# Reshaping a nanobody against an anti-sigma factor antagonist

The target is an anti-sigma factor antagonist from Nocardiaceae.

Target sequence: MTVTEPVADFIAHIADQEPPAHTTRYSLDSESYSADYAVLRASGELDMSARVDFVETLDRMATENAHVRVDLSEVSFMYSGVANAIIDNARINDGTVSVFAPTRPVRMILDVLGGGDLVVDQ

Starting nanobody, numbered sequentially along the chain: QVQLVESGGSLVQPGGSLRLSCAASGRTSSVKTMGWFRQAPGKEREFVAAITWSDGSTNYADSAKGRFTLSRDNTKNTVYLQMNSLKPDDTAVYYCAAGFRKIPSTEERFYKYWGQGTQVTVSS

A model of the two together, with the target as the first chain:
């Protein structure tokens, strides 16, 4: 298995001595805003390597909460596959997911892919 | 917070009928699906039936199909489980559950709120 394919974030390998095959260029952080309202904060470069992690995180949060705000304000780059994952989740879970995308490059990707209606100003 | 209160559990004879109710209160506007699970002594809790609040779409466990009917009353925030042709194997504590997903899922992880349960006993 090469590091170019999505894998589980946790690679439990007792070989101990193997350095990581790549450096993570993004972070995802979830936080509760209220009882049934949560925020998924992303930062950095959401490239192809982020897609599986993002999908799994958002799916879990959308199951546990009445509303999930996806905060992309600190994202410098977003691969179209991640943007599609956000849009797909929002369509399946009608009314659960909204997106805060204040930067122009990220907003344009969402608009082009048909997710502009998910974007909120706050 | 959503509170769920089940009622209607009783002792009935095999072949009998029973209607369970689950009333939801609190911040119910975000609830999209309600359902019933049951747990018999010594067994894991299992799915019985679920209904999507907005359009009435239902999902039934195989053991419930043809015998149980799940319905809703939107004006009372209440779901009902009509159980007919009851068998001793239906003896269990029945739990009402509520979740935020529209899909009437068979999996417990999709239901955030749970009632305390109501006992149904089917015995001669």
């Amino acid at each position: 298995m090469t590091v170019t394919e999505p894998v589980a974030d946790f690679i439990a390998h007792i070989a101990d001595q193997e350095p990581p095959a790549h450096t993570t260029r993004y972070s995802l952080d979830s936080e509760s805003y209220s009882a049934d309202y949560a925020v998924l904060r992303a930062s950095g470069e959401l490239d192809m390597s982020a897609r599986v992690d993002f999908v799994e995180t958002l799916d879990r949060m959308a199951t546990e909460n009445a509303h999930v705000r996806v905060d992309l304000s600190e994202v410098s780059f977003m691969y179209s596959g991640v943007a599609n994952a956000i849009i797909d989740n929002a369509r399946i879970n009608d009314g659960t997911v909204s997106v805060f995308a204040p930067t122009r490059p990220v907003r344009m990707i969402l608009d082009v892919l048909g997710g502009g209606d998910l974007v909120v100003d706050q | 917070q959503v509170q769920l209160v089940e009622s209607g559990g009783s002792l009935v004879q095999p072949g009998g009928s029973l209607r369970l109710s689950c009333a939801a209160s609190g911040r119910t506007s975000s609830v999209k699906t309600m359902g019933w699970f049951r747990q018999a002594p010594g067994k894991e809790r299992e799915f019985v039936a679920a209904i999507t609040w907005s359009d009435g779409s239902t999902n039934y466990a195989d053991s419930a199909k043809g015998r149980f009917t799940l319905s809703r009353d939107n004006t009372k925030n209440t779901v009902y489980l009509q159980m007919n042709s009851l068998k001793p194997d239906d003896t269990a504590v029945y739990y009402c559950a509520a979740g935020f997903r529209k899909i009437p899922s068979t999996e417990e992880r999709f239901y955030k709120y749970w009632g305390q349960g109501t006992q149904v006993t089917v015995s001669s």

All structures and binding effects here are computed predictions, not experimental measurements.

## 1. K to H at position 32

The starting nanobody is the first baseline. Its K32, in CDR1, hydrogen-bonds to the target's T96 and the backbone of D94. Would K to H at position 32 mature affinity?

No, predicted affinity erodes sharply, and K32 stays. The mutant has no reliable placement on the target. Histidine is shorter than lysine and mostly uncharged, so it may miss bonds that matter in this particular baseline.

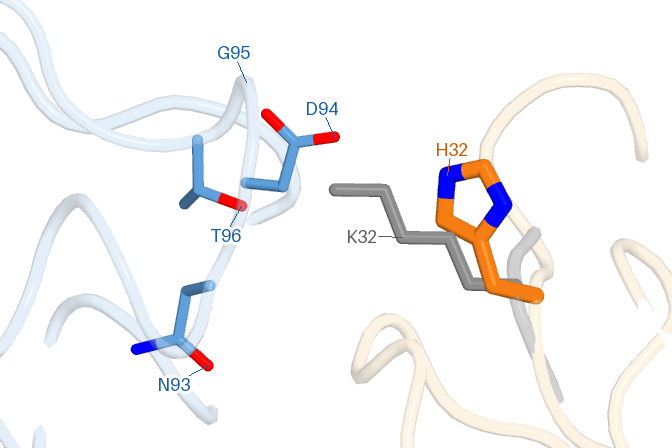
K to H at position 32, with the old side chain gray, the new one orange, and target residues N93, D94, G95 and T96 blue. Throughout, dashed lines are the polar contacts of just the one model drawn; the text follows the consensus of the predictions, so the two can differ.

## 2. R to Y at position 109

The binder's R109, in CDR3, only grazes D59 and T63 on a target helix. Does R to Y at position 109 improve binding?

Yes, predicted binding improves, and this mutant becomes the baseline. Y109 rests against target T63, while binder K112 loses its hydrogen bond to the backbone of target A35. A ring may offer a better nonpolar surface beside threonine's methyl group than a loosely engaged arginine does.

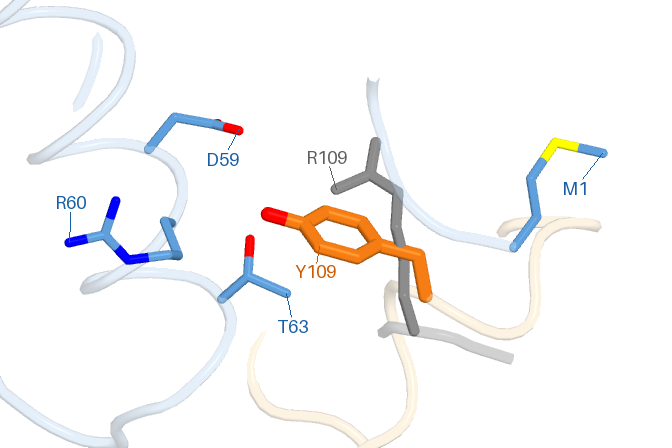
R to Y at position 109, near target residues D59, R60 and T63.

## 3. Y to Q at position 109

The binder's new Y109 lies against target T63. Would Y to Q at position 109 make it bind any differently from the baseline?

Yes, it is predicted to bind far more weakly, so Y109 remains. No trustworthy bound arrangement emerges. A flexible, polar amide may be a poor substitute here because it supplies neither a ring's nonpolar surface nor arginine's charge.

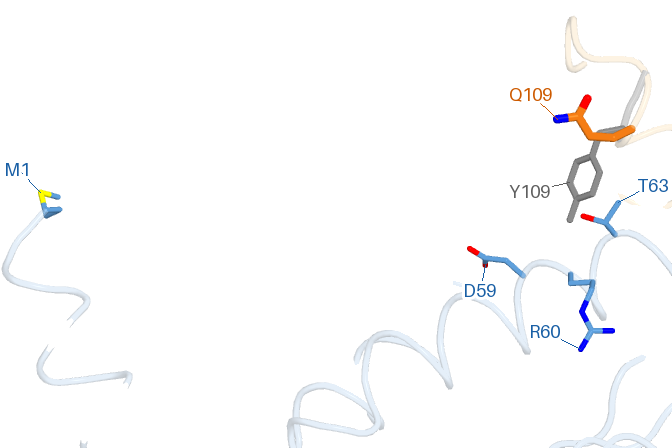
Y to Q at position 109, near target residues D59, R60 and T63.

## 4. Y to K at position 113

The binder's Y113, in CDR3, leans on D36 in a target loop and hydrogen-bonds to it. With Y to K at position 113, does the binder become less sticky?

Yes, much less sticky in the prediction, and the baseline stands. The mutant cannot be placed with confidence. Although lysine's charge complements aspartate, this spot probably depends on the shape of tyrosine and the position of its hydroxyl.

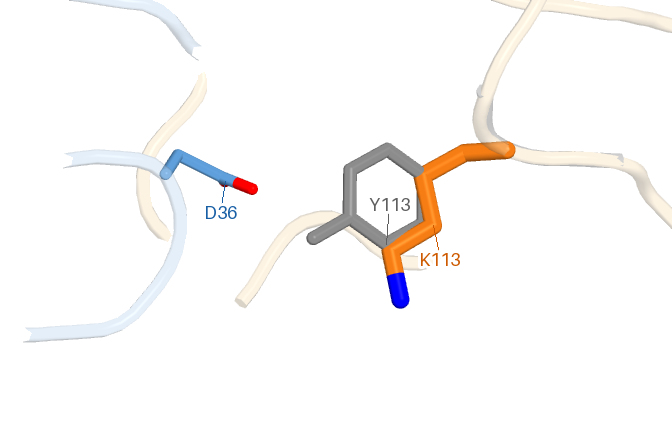
Y to K at position 113, overlaid on the baseline pose beside target D36.

## 5. Y to P at position 109

The binder's Y109 still sits against target T63. Does Y to P at position 109 give a better binder, a worse one or an equivalent one?

The two are predicted to be about equivalent, and Y109 is retained. P109 only brushes T63, so close aromatic packing appears dispensable. Proline may compensate by restricting the loop's shape, though the contacts do not explain why it fares so much better than glutamine.

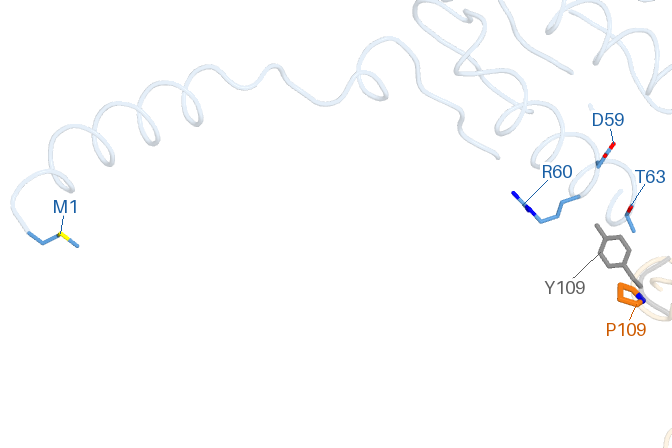
Y to P at position 109, near target residues D59, R60 and T63.

## 6. S to D at position 30

The binder's S30, in CDR1, rests on A66 in a target loop. How does S to D at position 30 affect the thermodynamic favorability of binding?

Computed favorability goes up, and D30 joins the baseline. It keeps the A66 contact and adds a hydrogen bond to H67 on a target strand. Binder K112 also regains its bond to the backbone of target A35. The carboxylate reaches farther than serine's hydroxyl and accepts hydrogen bonds well, which plausibly explains the gain.

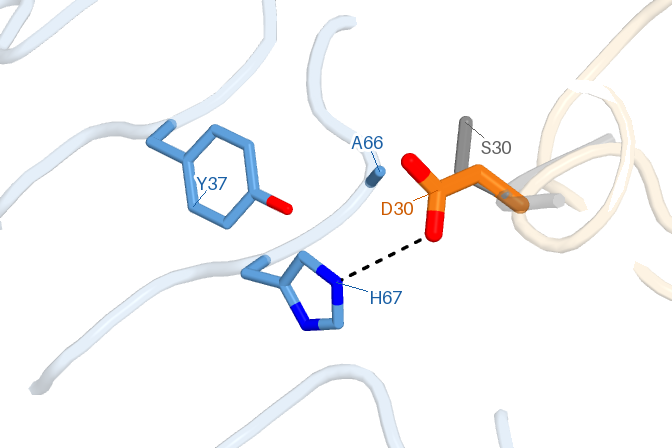
S to D at position 30, near target residues Y37, A66 and H67.

## 7. Replacements at positions 101, 102, 112 and 113

This CDR3 mutant combines R to A at position 101, K to Y at 102, K to R at 112 and Y to H at 113. In the baseline, R101 forms a salt bridge with target D59 and both packs against and hydrogen-bonds to T63 and N93. Binder K102 skims target I92, N93 and D94. Binder K112 pairs with target D36 and bonds to the backbones of A35 and E64, while binder Y113 rests on D36 and bonds to it. Would this combination mature affinity?

No, modelled affinity falls steeply, and none of the replacements is kept. No dependable complex is predicted. Disturbing so many polar contacts together is the likely cause, but the loss cannot be assigned to any one replacement.

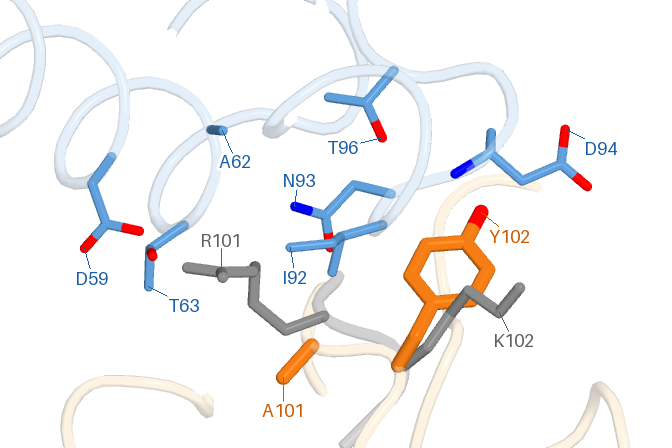
K to Y at position 102 and R to A at 101, overlaid on the baseline pose near target D59, T63, I92, N93 and D94.

## 8. F to M at position 110

The binder's F110, in CDR3, presses against target T63. Does F to M at position 110 improve binding?

Yes, the prediction improves, and M110 is carried forward. It touches T63 only lightly, and binder R101 gains packing against target A62. Meanwhile, binder Y109 loosens from T63 and K112 loses its bond to the target's A35 backbone. Flexible methionine may let the loop settle differently along the helix, but the contacts alone do not account for the gain.

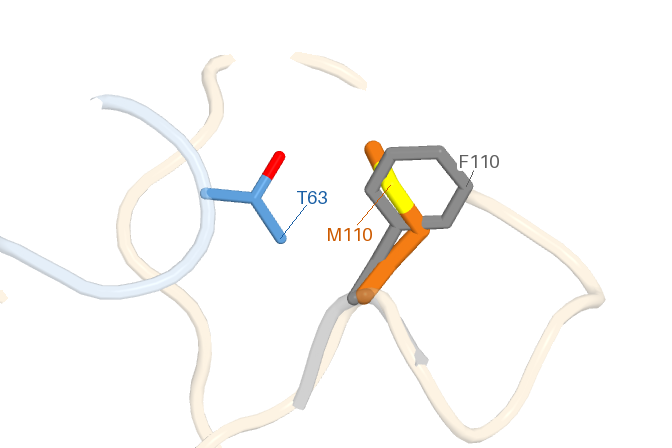
F to M at position 110, beside target T63.

## 9. K to Y at position 102

The binder's K102 now hydrogen-bonds through its backbone to target N93. Would K to Y at position 102, on its own, change how strongly the nanobody binds?

Yes, it is expected to bind much more weakly, and K102 stays. The mutant's position on the target is uncertain. Tyrosine could in principle make the same backbone bond, so its bulky ring may instead crowd the site or distort CDR3.

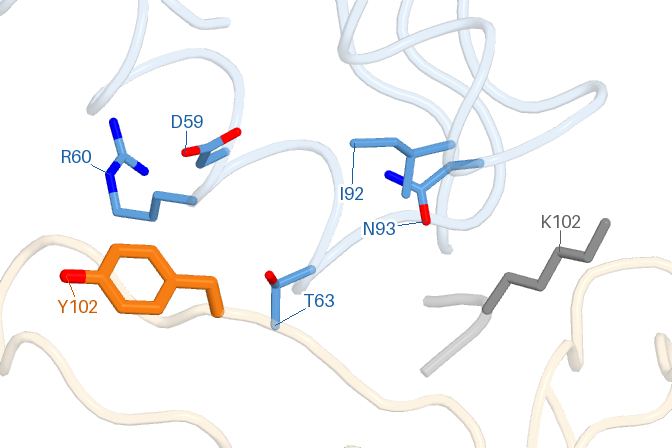
K to Y at position 102, overlaid on the baseline pose near target D59, R60, T63, I92 and N93.

## 10. T to P at position 106

The binder's T106, in CDR3, makes no lasting contact with the target. With T to P at position 106, does the binder become less sticky?

No, it is predicted to be about equally sticky, and the baseline keeps T106. P106 does not engage the target either, which suggests that this part of the loop can accept proline's constraint without upsetting the interface.

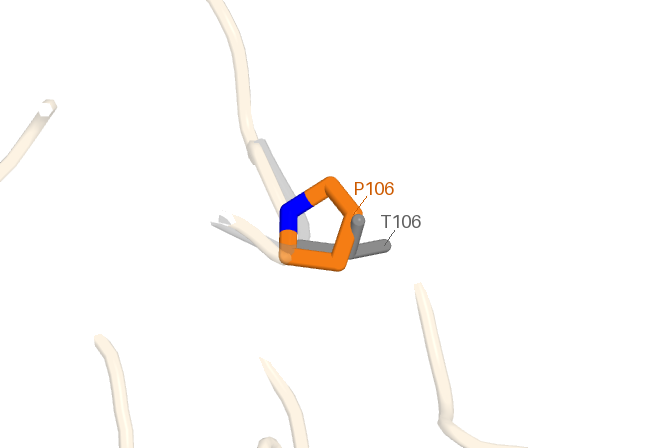
T to P at position 106, with no target residue close enough to be drawn.

## 11. Replacements at positions 32, 52, 106 and 109

This mutant combines K to H at position 32, T to I at 52 in CDR2, T to P at 106 and Y to R at 109. Binder K32 bonds to target T96 and the D94 backbone. The binder's T52 and T106 have no consistent target partners, and its Y109 just grazes target T63. Is the result a better, worse or equivalent binder?

It is a better binder by prediction, and all four replacements enter the baseline. R109 forms a salt bridge with target D59, H32 only brushes target N93, and I52 and P106 make no persistent contact.

The surrounding hydrogen bonds also change. The backbone of binder F100 gains one to target N93, and binder R101 trades its bonds to target T63 and N93 for bonds to the side chain and backbone of N89. Binder D30 loses its bond to target H67.

This rearrangement may explain why H32, so damaging alone in the starting nanobody, is tolerated here. No single replacement can take the credit, and the effect of each may depend on its neighbors.

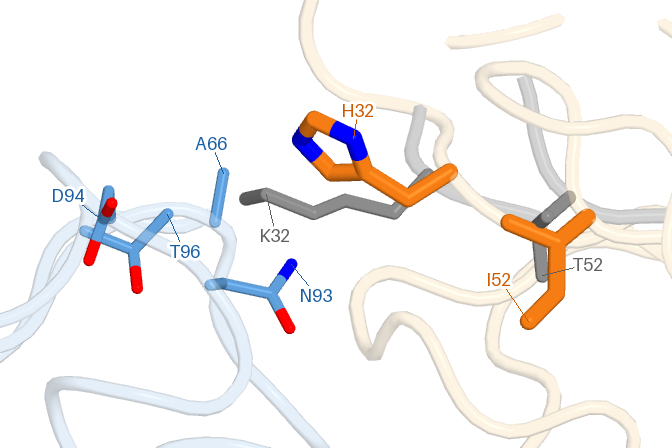
K to H at position 32 and T to I at 52, with target residues A66, N93, D94 and T96.

## 12. K to N at position 102

The binder's K102 lies against target N93 and bonds to it through its own backbone. How does K to N at position 102 affect the favorability of binding?

Computed favorability is essentially unaffected, so K102 remains. N102 preserves the backbone bond and nestles against target I92 and N93. Positive charge therefore seems unnecessary here, which fits the idea that tyrosine's problem is bulk. Elsewhere, binder D30 comes close to the like-charged target D36, possibly offsetting the extra packing.

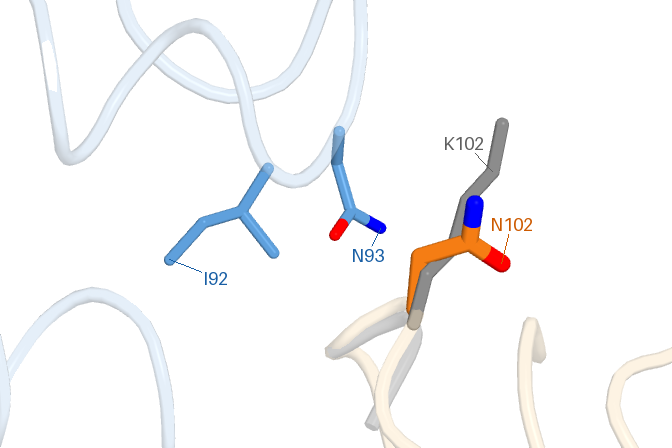
K to N at position 102, beside target I92 and N93.

## 13. Replacements at positions 30, 100, 103 and 109

Here D to F at position 30 accompanies three CDR3 replacements: F to S at 100, I to L at 103 and R to P at 109. Binder F100 fits against target D36, E64, N65 and A66, and its backbone bonds to N93. The binder's D30 and I103 rest on target A66 and I92 respectively, and its R109 pairs with target D59. Would this set mature affinity?

No, predicted affinity drops greatly, and the baseline is unchanged. No convincing binding arrangement is found. Serine cannot fill the space of a phenyl ring and proline cannot form a salt bridge, so both are suspects, though their effects are not separated from the others.

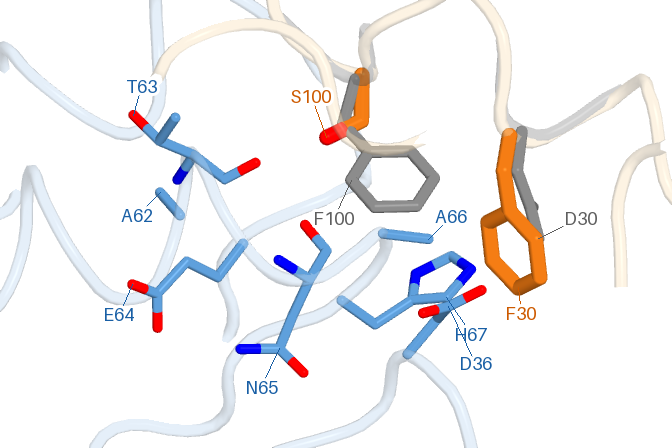
F to S at position 100 and D to F at 30, overlaid on the baseline pose near target D36, E64, N65, A66 and H67.

## 14. Y to G at position 113

The binder's Y113 hydrogen-bonds to target D36. Does Y to G at position 113 improve binding?

No, it makes predicted binding far worse, and Y113 stays. The mutant lacks a well-defined place on the target. Glycine removes the side chain and loosens the backbone. Together with the lysine result, this suggests a need for tyrosine's firmly positioned hydrogen-bond donor.

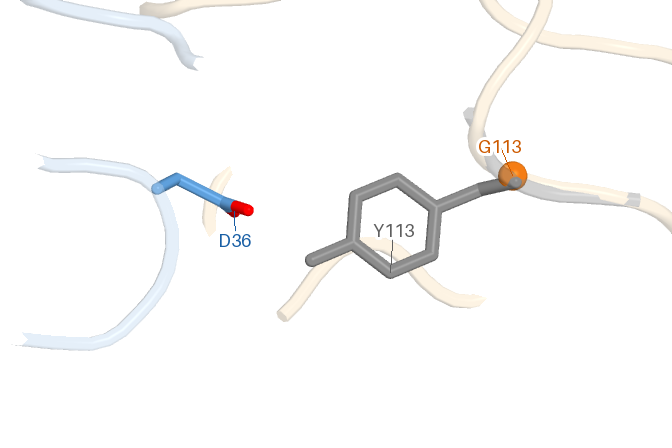
Y to G at position 113, overlaid on the baseline pose beside target D36.

## 15. R to S at position 101

The binder's R101 lies across target A62, T63 and I92 and bonds to the side chain and backbone of N89. Would R to S at position 101 make it bind any differently?

Yes, far more weakly according to the prediction, so R101 is kept. No credible complex emerges. Serine is probably too short to span these helical parts of the target as arginine does, with its long stem and hydrogen-bonding tip.

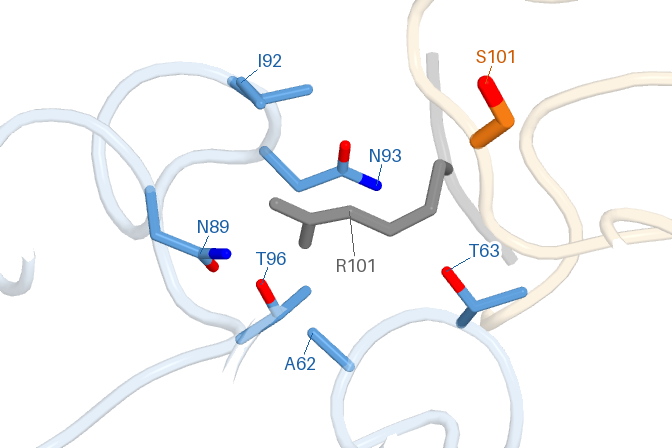
R to S at position 101, overlaid on the baseline pose near target A62, T63, N89, I92 and N93.

## 16. F to E at position 100

The binder's F100 sits against target D36, E64, N65 and A66, with its backbone bonded to N93. With F to E at position 100, does the binder become less sticky?

Yes, it is predicted to be far less sticky, and F100 remains. The mutant cannot be reliably positioned. Glutamate gives up a broad packing surface and is likely repelled by the target's acidic D36 and E64.

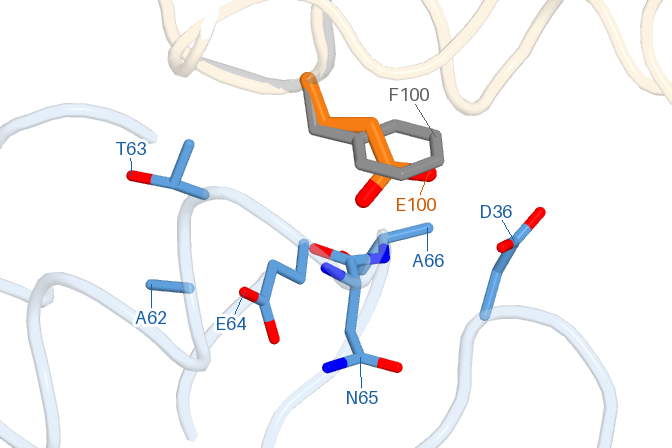
F to E at position 100, overlaid on the baseline pose near target D36, E64, N65 and A66.

## The final design and what the target favors

The best design is mutant 11, predicted to bind far better than the starting nanobody. It carries S to D at position 30, K to H at 32, T to I at 52, T to P at 106 and F to M at 110, with position 109 back to its original R.

Final sequence: QVQLVESGGSLVQPGGSLRLSCAASGRTSDVHTMGWFRQAPGKEREFVAAIIWSDGSTNYADSAKGRFTLSRDNTKNTVYLQMNSLKPDDTAVYYCAAGFRKIPSPEERMYKYWGQGTQVTVSS

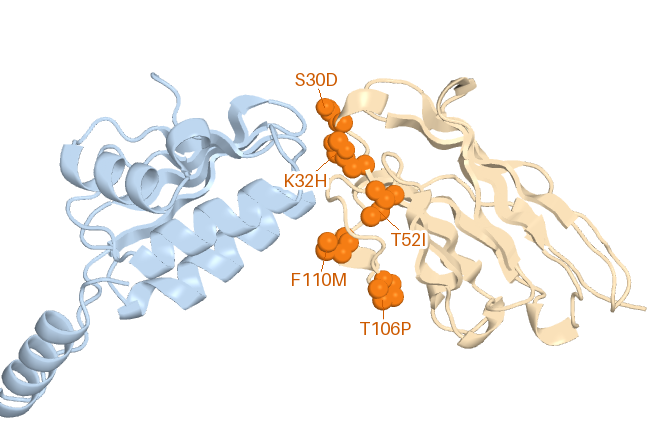
The final complex, with the target pale blue, the binder pale orange, and side chains that differ from the start as orange spheres.

The predictions favor an interface carried by the binder's CDR3. They call for an aromatic ring at position 100 against target D36 and E64 to A66, a long hydrogen-bonding arginine at 101 reaching target N89, and tyrosine at 113 bonding to target D36. In the best design, binder K112 and R109 also meet the target's acidic D36 and D59 with positive charge, and binder I103 covers target I92.

Around that core, the predictions favor aspartate at binder position 30 and methionine at 110. Position 102 accepts lysine or asparagine, and 106 accepts threonine or proline. Choices at 32 and 109 appear to depend on the surrounding sequence, so they are best judged in combination.

The replacements to avoid, by prediction, are glutamate at 100, a short side chain such as serine at 101, bulky tyrosine at 102, glutamine at 109, and lysine or glycine at 113.